A tyrosine on one strand of the target, an RNA 2',3'-cyclic phosphodiesterase from Hyphomonadaceae, lies in a site rich in arginines and lysines. A 94-residue minibinder meets it with its fourth helix, which runs on into an acidic tail. Every structure and binding outcome here is predicted, not measured.

Target: MIRLFAGLPVPGDIADRLEPLQKGVDGARWRDRSHFHVTLGFFGEMTEPVAEELDAEIGELSPPQFDLEIEGVGWFGRKEPSSLFATVKRSPVLDQLAGDCRKAAARIGLSPDAKPFKPHITLAYLNNVQLEAAMTWSERWQVLRAGPWTADRFHLFESITREGKKSIYEPVADYPLGG

Starting binder: MAEEFEKELEKLFEKVDNGDKLSEEVRKIMRRYAKEAAEDPELRYAIGSALMNFFRELKKKFKGTKEEEKVEDAFDDIMEQYPFFFEDDDDFEQ

Modelled complex:
Amino acid sequence: MIRLFAGLPVPGDIADRLEPLQKGVDGARWRDRSHFHVTLGFFGEMTEPVAEELDAEIGELSPPQFDLEIEGVGWFGRKEPSSLFATVKRSPVLDQLAGDCRKAAARIGLSPDAKPFKPHITLAYLNNVQLEAAMTWSERWQVLRAGPWTADRFHLFESITREGKKSIYEPVADYPLGG
Amino acid sequence: MAEEFEKELEKLFEKVDNGDKLSEEVRKIMRRYAKEAAEDPELRYAIGSALMNFFRELKKKFKGTKEEEKVEDAFDDIMEQYPFFFEDDDDFEQ
Repeated sequence: MIRLFAGLPVPGDIADRLEPLQKGVDGARWRDRSHFHVTLGFFGEMTEPVAEELDAEIGELSPPQFDLEIEGVGWFGRKEPSSLFATVKRSPVLDQLAGDCRKAAARIGLSPDAKPFKPHITLAYLNNVQLEAAMTWSERWQVLRAGPWTADRFHLFESITREGKKSIYEPVADYPLGG
Repeated sequence: MAEEFEKELEKLFEKVDNGDKLSEEVRKIMRRYAKEAAEDPELRYAIGSALMNFFRELKKKFKGTKEEEKVEDAFDDIMEQYPFFFEDDDDFEQ
């Protein structure tokens, strides 16, 4: 079984703008910059033959290049905060790409999540962190602006679990945008 | 189904004596519910809440030991693999 998601990479200069935010919340488990990405779709675990089918379906897409831009921050978790993130501005091309990745997965029988697309870059996972702490952090960083940067490719990433260690994300397929 | 998921976590909590392969054990349980949860927002929320509580209680159980960090690493892995259980449909960015 192989775990896959489609995502846009975060350039080093953008990651440099995000790292200074990764402080000031007790108990936060801050993500290493090697885990920064903009998720287009989570596909979960699958067999390698199914992964090959997914790669073929996504490879048929012909999306254009487009710009990404970070605008502010937020958190998930209605009553108990679960993550902190940088907000990625929505655009018609970004929305279409995420939708097309989900449709590709659905065509081969995968069941991608049905949640509305809310593009973001996760900065921390939270457990047992006060709501007020997430709110205060979010207010402080609402002024965050980074980019624009041009998305010229996206990837299928494998999420590789390592016993007793942090996972790693390895690109297993590369899809150019534009042209 | 949420009640069944919670009972499976309680059984796992009772038998866990270290953090080794904890993420794998939780994922075995998650796989049995993932398909149905994809179509049921209330089930998704209940599972996410149960997982948050499960990992919080396990961290307390192993606090101050070498297993504590393994518990936290397992939590991170579950968050990575099953984000839609923990990402609200509503906007909390304000």

Each variant mutates the incumbent, the best binder so far, and is compared with it.

## Variant 1: Two acids on helix 4

Problem: What happens on changing aspartate 73 to leucine and glutamate 80 to aspartate?

Solution: Predicted affinity increases, and this variant becomes the incumbent. Position 73 trades salt bridges with the target's Arg29 and Lys166 for packing along its Gly164–Lys166 loop. The shorter Asp80 keeps the salt bridge to target Arg31 and the hydrogen bond to Ser167, and adds hydrogen bonds to Tyr125 and Tyr169. Its carboxylate seems better placed among these hydroxyls, though either mutation could account for the gain.

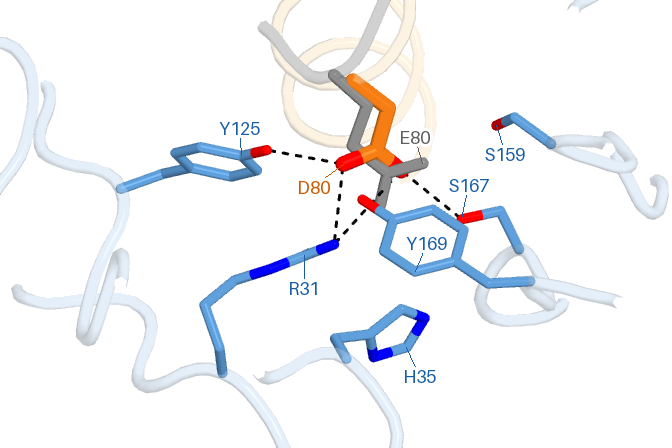
Glutamate 80 to aspartate near target Arg31, Tyr125, Ser167 and Tyr169, with the old side chain gray, the new one orange and target residues blue. These views use one predicted model apiece and draw its polar contacts as dashes; the text goes by what most predictions agree on, which may be fewer bonds.

## Variant 2: Along the tail

Problem: How does the binder fare with proline 83 to methionine, phenylalanine 84 to arginine and aspartate 90 to glycine?

Solution: The combination is predicted to diminish binding and is dropped. Pro83 rests on target Phe42, whereas methionine lies against Tyr125. Arg84 stays on target Asp113 and adds a backbone hydrogen bond to Lys115, but binder Glu87 loses its salt bridge to that lysine. Position 90 makes little contact either way. Removing a rigid proline may unsettle the tail.

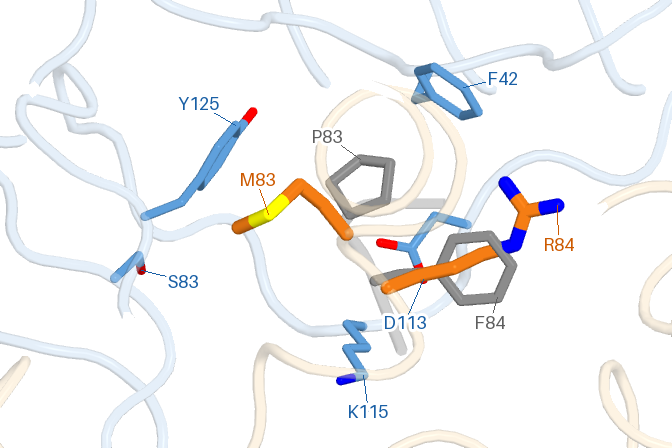
Proline 83 to methionine and phenylalanine 84 to arginine, with target Phe42, Asp113, Lys115 and Tyr125.

## Variant 3: Two aromatics and a glycine

Problem: What follows from arginine 31 to tyrosine in helix 2, aspartate 80 to tryptophan in helix 4 and aspartate 90 to glycine in the tail?

Solution: Predicted affinity decreases sharply, so the incumbent stays. Binder Tyr31 touches target Glu45 but cannot keep arginine's salt bridge to it. Trp80 still meets target Tyr125 and Tyr169, yet gives up the salt bridge to Arg31 and hydrogen bonds to Tyr125 and Ser167. Gly90 only grazes target Arg78. Ring packing seems a poor replacement for the lost polar pairings.

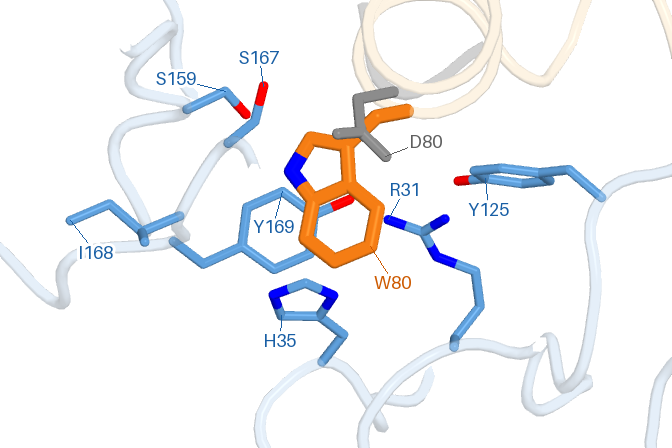
Aspartate 80 to tryptophan among target Arg31, Tyr125, Ser167 and Tyr169.

## Variant 4: Moving charges

Problem: Consider arginine 44 to isoleucine in helix 3, leucine 73 to arginine in helix 4 and glutamate 87 to glutamine in the tail. How does binding respond?

Solution: They are predicted to diminish binding greatly and are discarded. The pose shifts. Position 44 loses its salt bridge to target Asp113, and position 87 its bridge to Lys115. Of leucine's target partners, Arg73 retains only Gly164, perhaps because neighbouring Lys165 and Lys166 repel it.

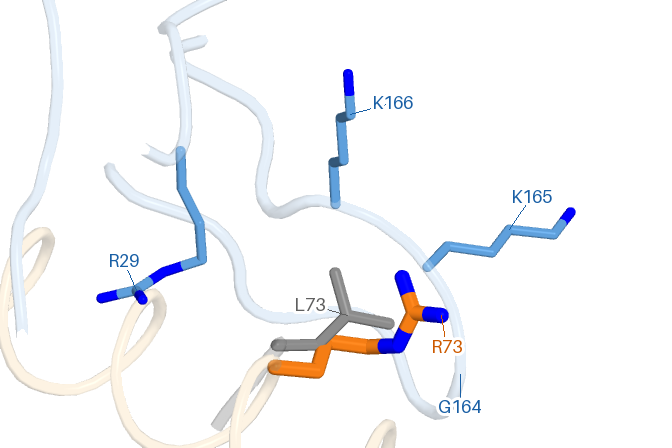
Leucine 73 to arginine beside target Gly164, Lys165 and Lys166.

## Variant 5: One stretch of helix 4

Problem: What comes of glutamate 69 to lysine, glutamate 72 to phenylalanine and leucine 73 to glutamine?

Solution: Predicted affinity decreases steeply, and the variant is set aside. The prediction cannot place the binder reliably, so its new contacts are unknown. In the incumbent, both glutamates pair with target Arg29, and Leu73 lies along the Gly164–Lys166 loop. Removing both acids and adding a positive charge plausibly spoils this patch.

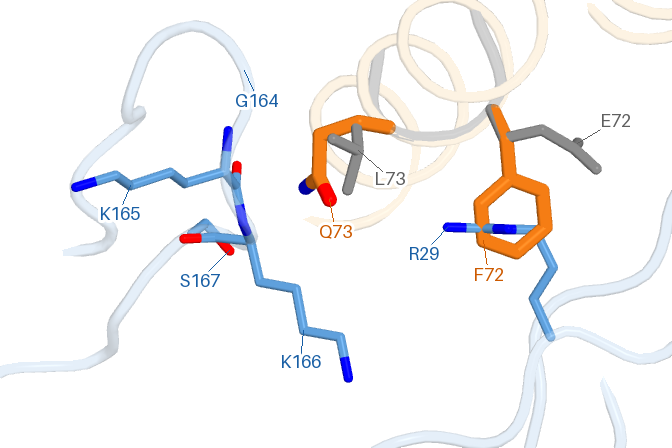
Glutamate 72 to phenylalanine and leucine 73 to glutamine, overlaid on the incumbent's pose near target Arg29 and Lys166.

## Variant 6: Methionines out and in

Problem: What is the effect of methionine 52 to isoleucine in helix 3, methionine 79 to glycine in helix 4 and phenylalanine 86 to methionine in the tail?

Solution: Predicted affinity decreases, leaving the incumbent in place. Ile52 keeps contact with target Glu80 but loses Ser82 and Asn127. Gly79 offers a backbone hydrogen bond to target Tyr125 in place of packing against Ser82 and Tyr125. Met86 moves onto those same residues, apparently without making up the loss. Glycine may also weaken the helix.

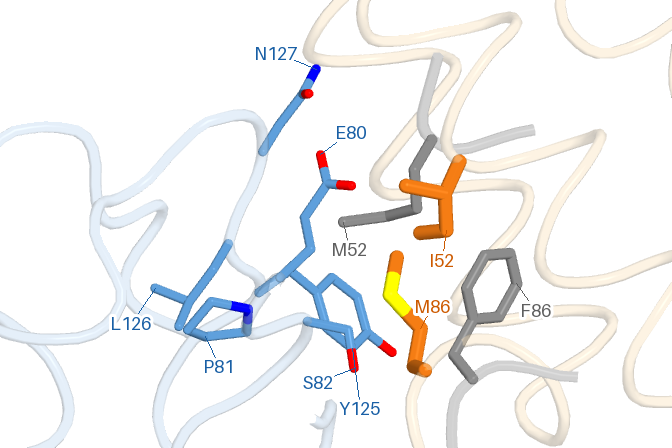
Methionine 52 to isoleucine and phenylalanine 86 to methionine, near target Glu80, Ser82, Tyr125 and Asn127.

## Variant 7: The tail's tip

Problem: Do phenylalanine 92 to asparagine and glutamate 93 to glycine make a difference?

Solution: Predicted affinity holds level, and the incumbent remains. Phe92 rests on target Trp75, Gly77 and Arg78; asparagine keeps only Trp75, adding a hydrogen bond between the backbones. Gly93 replaces a salt bridge to target Lys118 with a backbone hydrogen bond to Gln142. The tip seems able to settle in different ways.

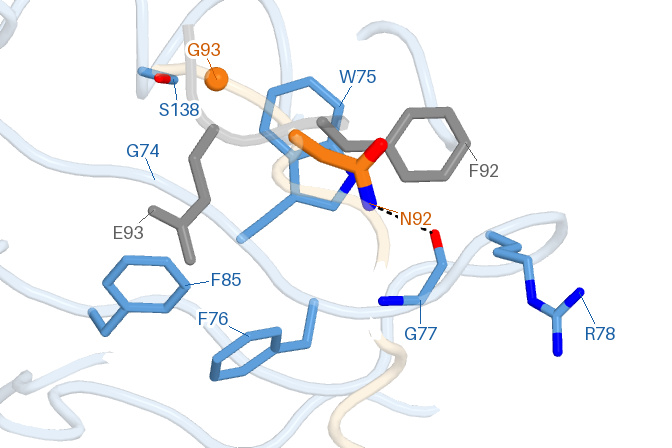
Phenylalanine 92 to asparagine and glutamate 93 to glycine, near target Trp75, Gly77 and Arg78.

## Variant 8: Hydrophobic replacements

Problem: How do arginine 27 to tyrosine in helix 2, aspartate 76 to phenylalanine in helix 4 and phenylalanine 92 to isoleucine in the tail perform?

Solution: This trio is predicted to diminish binding severely and is not kept. Tyr27 leans on target Arg3, removing a pairing of like charges, while Ile92 disengages. Phe76 still touches target Arg29 and Tyr125 but forms no salt bridge, and binder Glu69 and Glu72 also lose contacts with Arg29. A bulky ring may disturb this polar cluster.

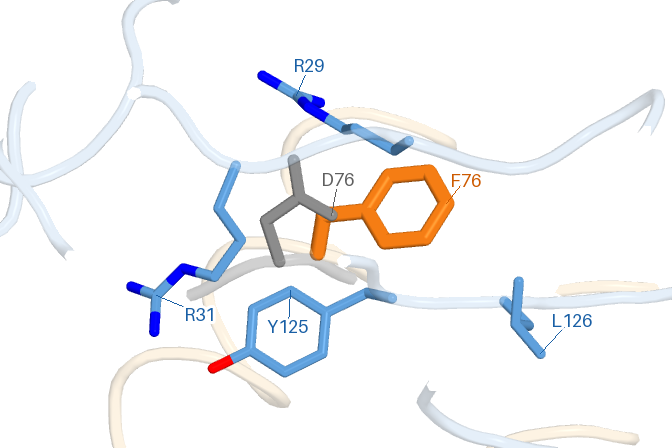
Aspartate 76 to phenylalanine beside target Arg29, Arg31 and Tyr125.

## Variant 9: One acid in, two out

Problem: What results from alanine 34 to glutamate in helix 2, aspartate 77 to histidine in helix 4 and aspartate 91 to glycine in the tail?

Solution: The set is predicted to boost binding, making this the new incumbent. Glu34 reaches target Arg3, which alanine did not, and takes over the salt bridge from Asp77. His77 stays against target Thr161 and hydrogen-bonds to the backbone of Lys165. Binder Arg27 leaves the like-charged Arg3 and bonds to Thr161. Position 91 has no lasting contact before or after. The gain may come from satisfying Arg3 while gripping the loop better.

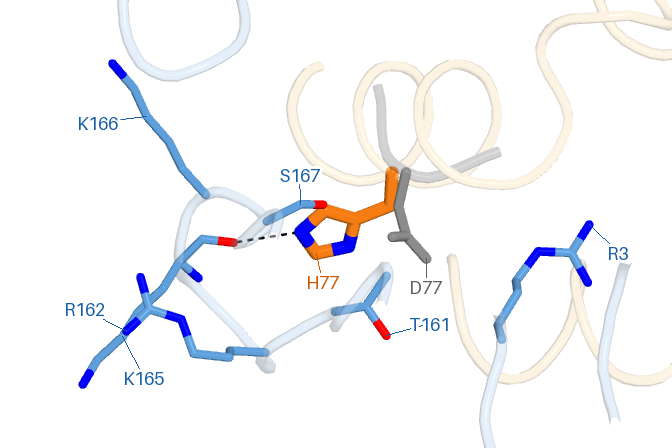
Aspartate 77 to histidine near target Arg3, Thr161 and Lys165.

## Variant 10: Helix 2 and the terminus

Problem: What do alanine 38 to phenylalanine and glutamine 94 to asparagine do?

Solution: Predicted affinity barely moves, so neither is adopted. Ala38 touches target Ser111 and shares a backbone hydrogen bond with Ala114; phenylalanine instead lies against Phe42 and Phe43, seemingly an even exchange. Position 94 stays free of the target.

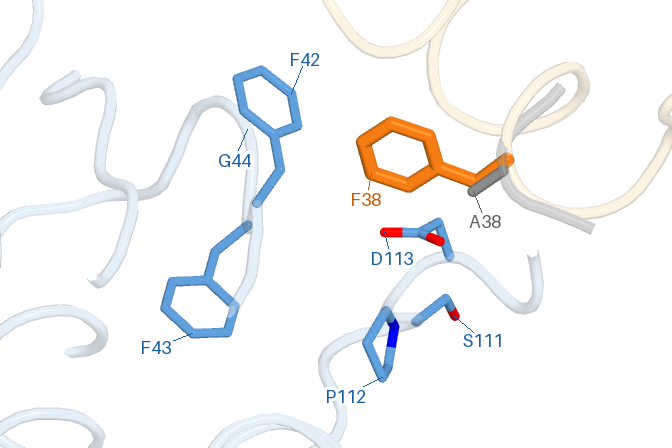
Alanine 38 to phenylalanine near target Phe42, Phe43 and Ser111.

## Variant 11: Three acidic positions

Problem: How does binding respond to aspartate 20 to serine in a loop, with glutamate 69 to methionine and aspartate 76 to glutamate in helix 4?

Solution: Predicted affinity is essentially unchanged, and the incumbent stands. Ser20 removes a negative charge near target Glu163, while Met69 forfeits a salt bridge to Arg29. Glu76 preserves aspartate's packing and its bridges to target Arg29 and Arg31. Glu69 appears dispensable when nearby acids remain.

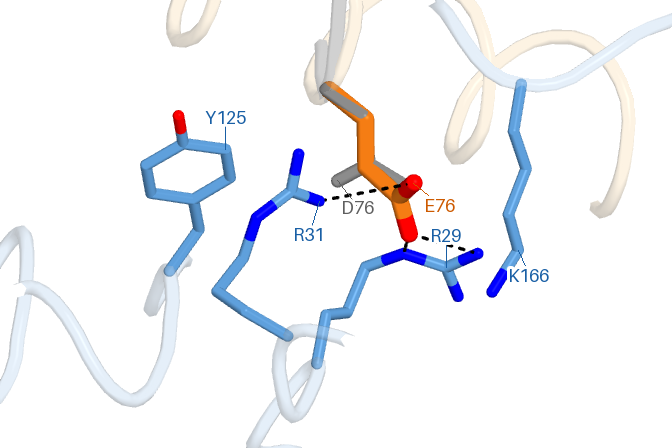
Aspartate 76 to glutamate with target Arg29, Arg31 and Tyr125.

## Variant 12: Neutral polar side chains

Problem: What about arginine 27 to glutamine in helix 2, with aspartate 76 to glutamine and glutamine 81 to threonine in helix 4?

Solution: Predicted binding stays about the same, and the mutations are left behind. Gln27 keeps the hydrogen bond to target Thr161. Thr81 still touches target Arg3 but loses glutamine's bonds to Ser159. Gln76 retains packing on target Arg29 and Tyr125 without salt bridges, suggesting that lost charge alone does not explain the phenylalanine variant.

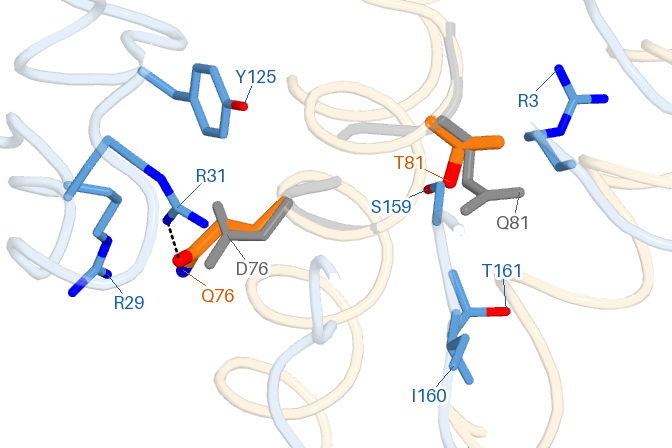
Aspartate 76 to glutamine and glutamine 81 to threonine, near target Arg3, Arg29, Tyr125 and Ser159.

## Variant 13: A trim and a hydroxyl

Problem: What is the outcome of lysine 35 to alanine in helix 2 and phenylalanine 75 to tyrosine in helix 4?

Solution: Predicted affinity holds steady, so the incumbent continues. Ala35 gives up only a glancing contact with target Ser111. Tyr75 keeps the ring against target Leu126 and Asn127 and adds a hydrogen bond to the Leu126 backbone. That bond may merely replace one to water.

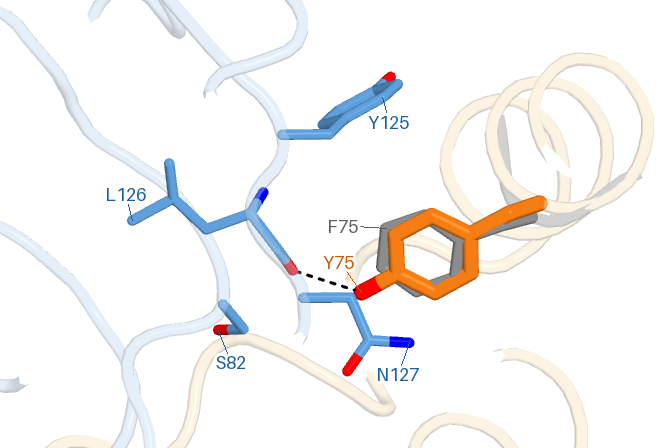
Phenylalanine 75 to tyrosine beside target Leu126 and Asn127.

## Variant 14: From helix 4 into the tail

Problem: Where do glutamine 81 to glutamate, glutamate 87 to proline and glutamate 93 to aspartate lead?

Solution: Predicted affinity decreases, and the variant is passed over. Glu81 gains a salt bridge to target Arg3 but loses the bonds to Ser159. Pro87 only skims target Phe76 and Gly77, surrendering the salt bridge to Lys115 and a hydrogen bond to His120. Position 93 contributes little contact in either form. Since threonine at 81 was tolerated without Ser159, position 87 is a likely suspect.

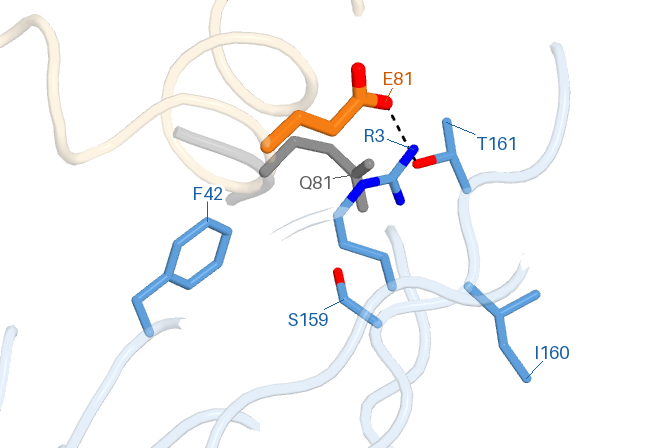
Glutamine 81 to glutamate near target Arg3, Ser159 and Thr161.

## Variant 15: Two shorter residues

Problem: How much changes with glutamate 67 to aspartate in helix 4 and aspartate 88 to glycine in the tail?

Solution: Predicted affinity is about equal, and the incumbent is retained. Position 67 does not engage the target. Gly88 loses aspartate's hydrogen bonds to the backbone of target Gly77 and Arg78, which suggests they contribute little.

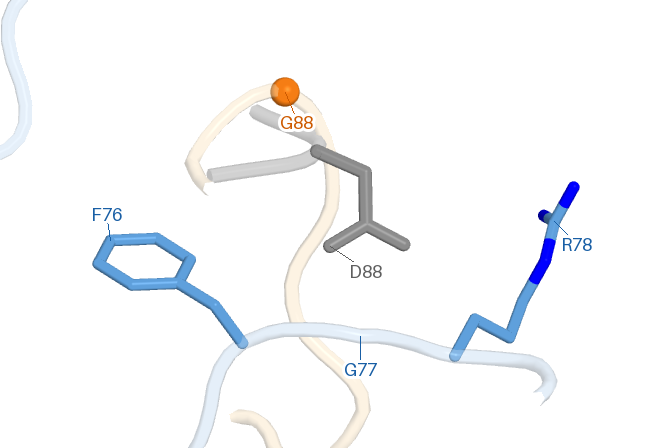
Aspartate 88 to glycine beside target Gly77 and Arg78.

## Variant 16: Around the edge

Problem: What happens with alanine 38 to leucine in helix 2, tyrosine 45 to glutamine in helix 3 and aspartate 88 to glutamate in the tail?

Solution: Predicted binding shows no clear change, so the incumbent stays. Leu38 only brushes target Ser111 and Asp113, without alanine's backbone bond to Ala114. Gln45 loses tyrosine's contact with target Arg78, and Glu88 lets go of Gly77 and Arg78. These contacts seem expendable.

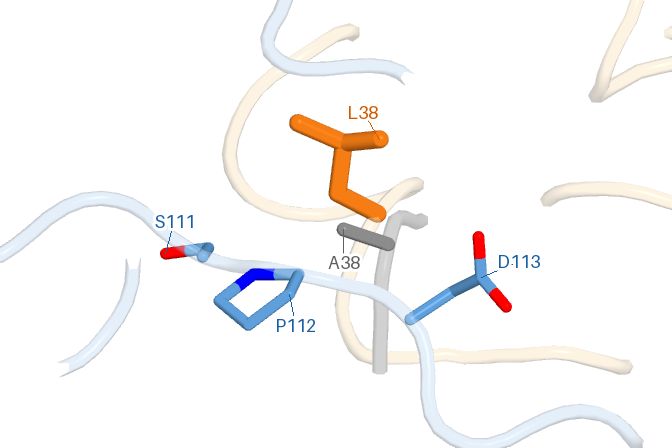
Alanine 38 to leucine near target Ser111, Pro112 and Asp113.

## What the target wants

The best design is variant 9, with higher predicted affinity than the start and a confidently modelled interface. It carries Glu34, Leu73, His77, Asp80 and Gly91.

Final binder: MAEEFEKELEKLFEKVDNGDKLSEEVRKIMRRYEKEAAEDPELRYAIGSALMNFFRELKKKFKGTKEEEKVELAFDHIMDQYPFFFEDDDGFEQ

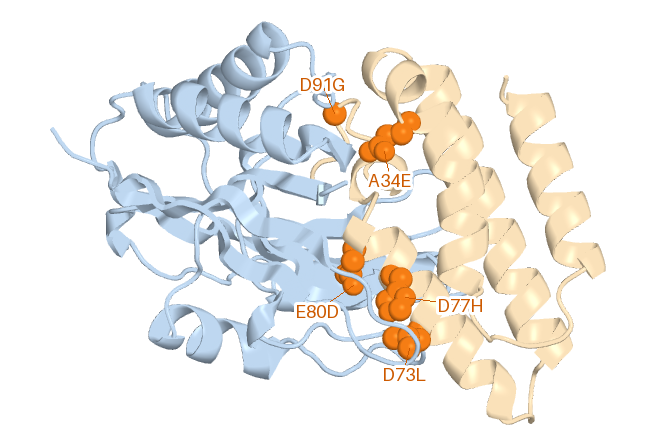
The final complex, with the target pale blue, the binder pale orange and side chains that differ from the start as orange spheres.

Because mutations came in groups, each position's role is an inference. The predictions favor an interface centred on helix 4: a short acid at 80 among target Arg31, Tyr125, Ser167 and Tyr169, with leucine at 73 and histidine at 77 against the Thr161–Lys165 loop. They favor keeping Glu72 and a polar residue at 76 beside target Arg29, Met79 on Tyr125, and an aromatic at 75 on Leu126.

Beyond that helix, they favor binder Glu34 facing target Arg3, binder Arg31 facing Glu45, Met52 by Ser82, Pro83 on Phe42 and Glu87 paired with Lys115. Positions 38, 88 and the tail's tip look permissive. The predictions argue against bulky rings at 76 or 80, positive charges at 69 or 73, glycine at 79, and removing the acid at 87.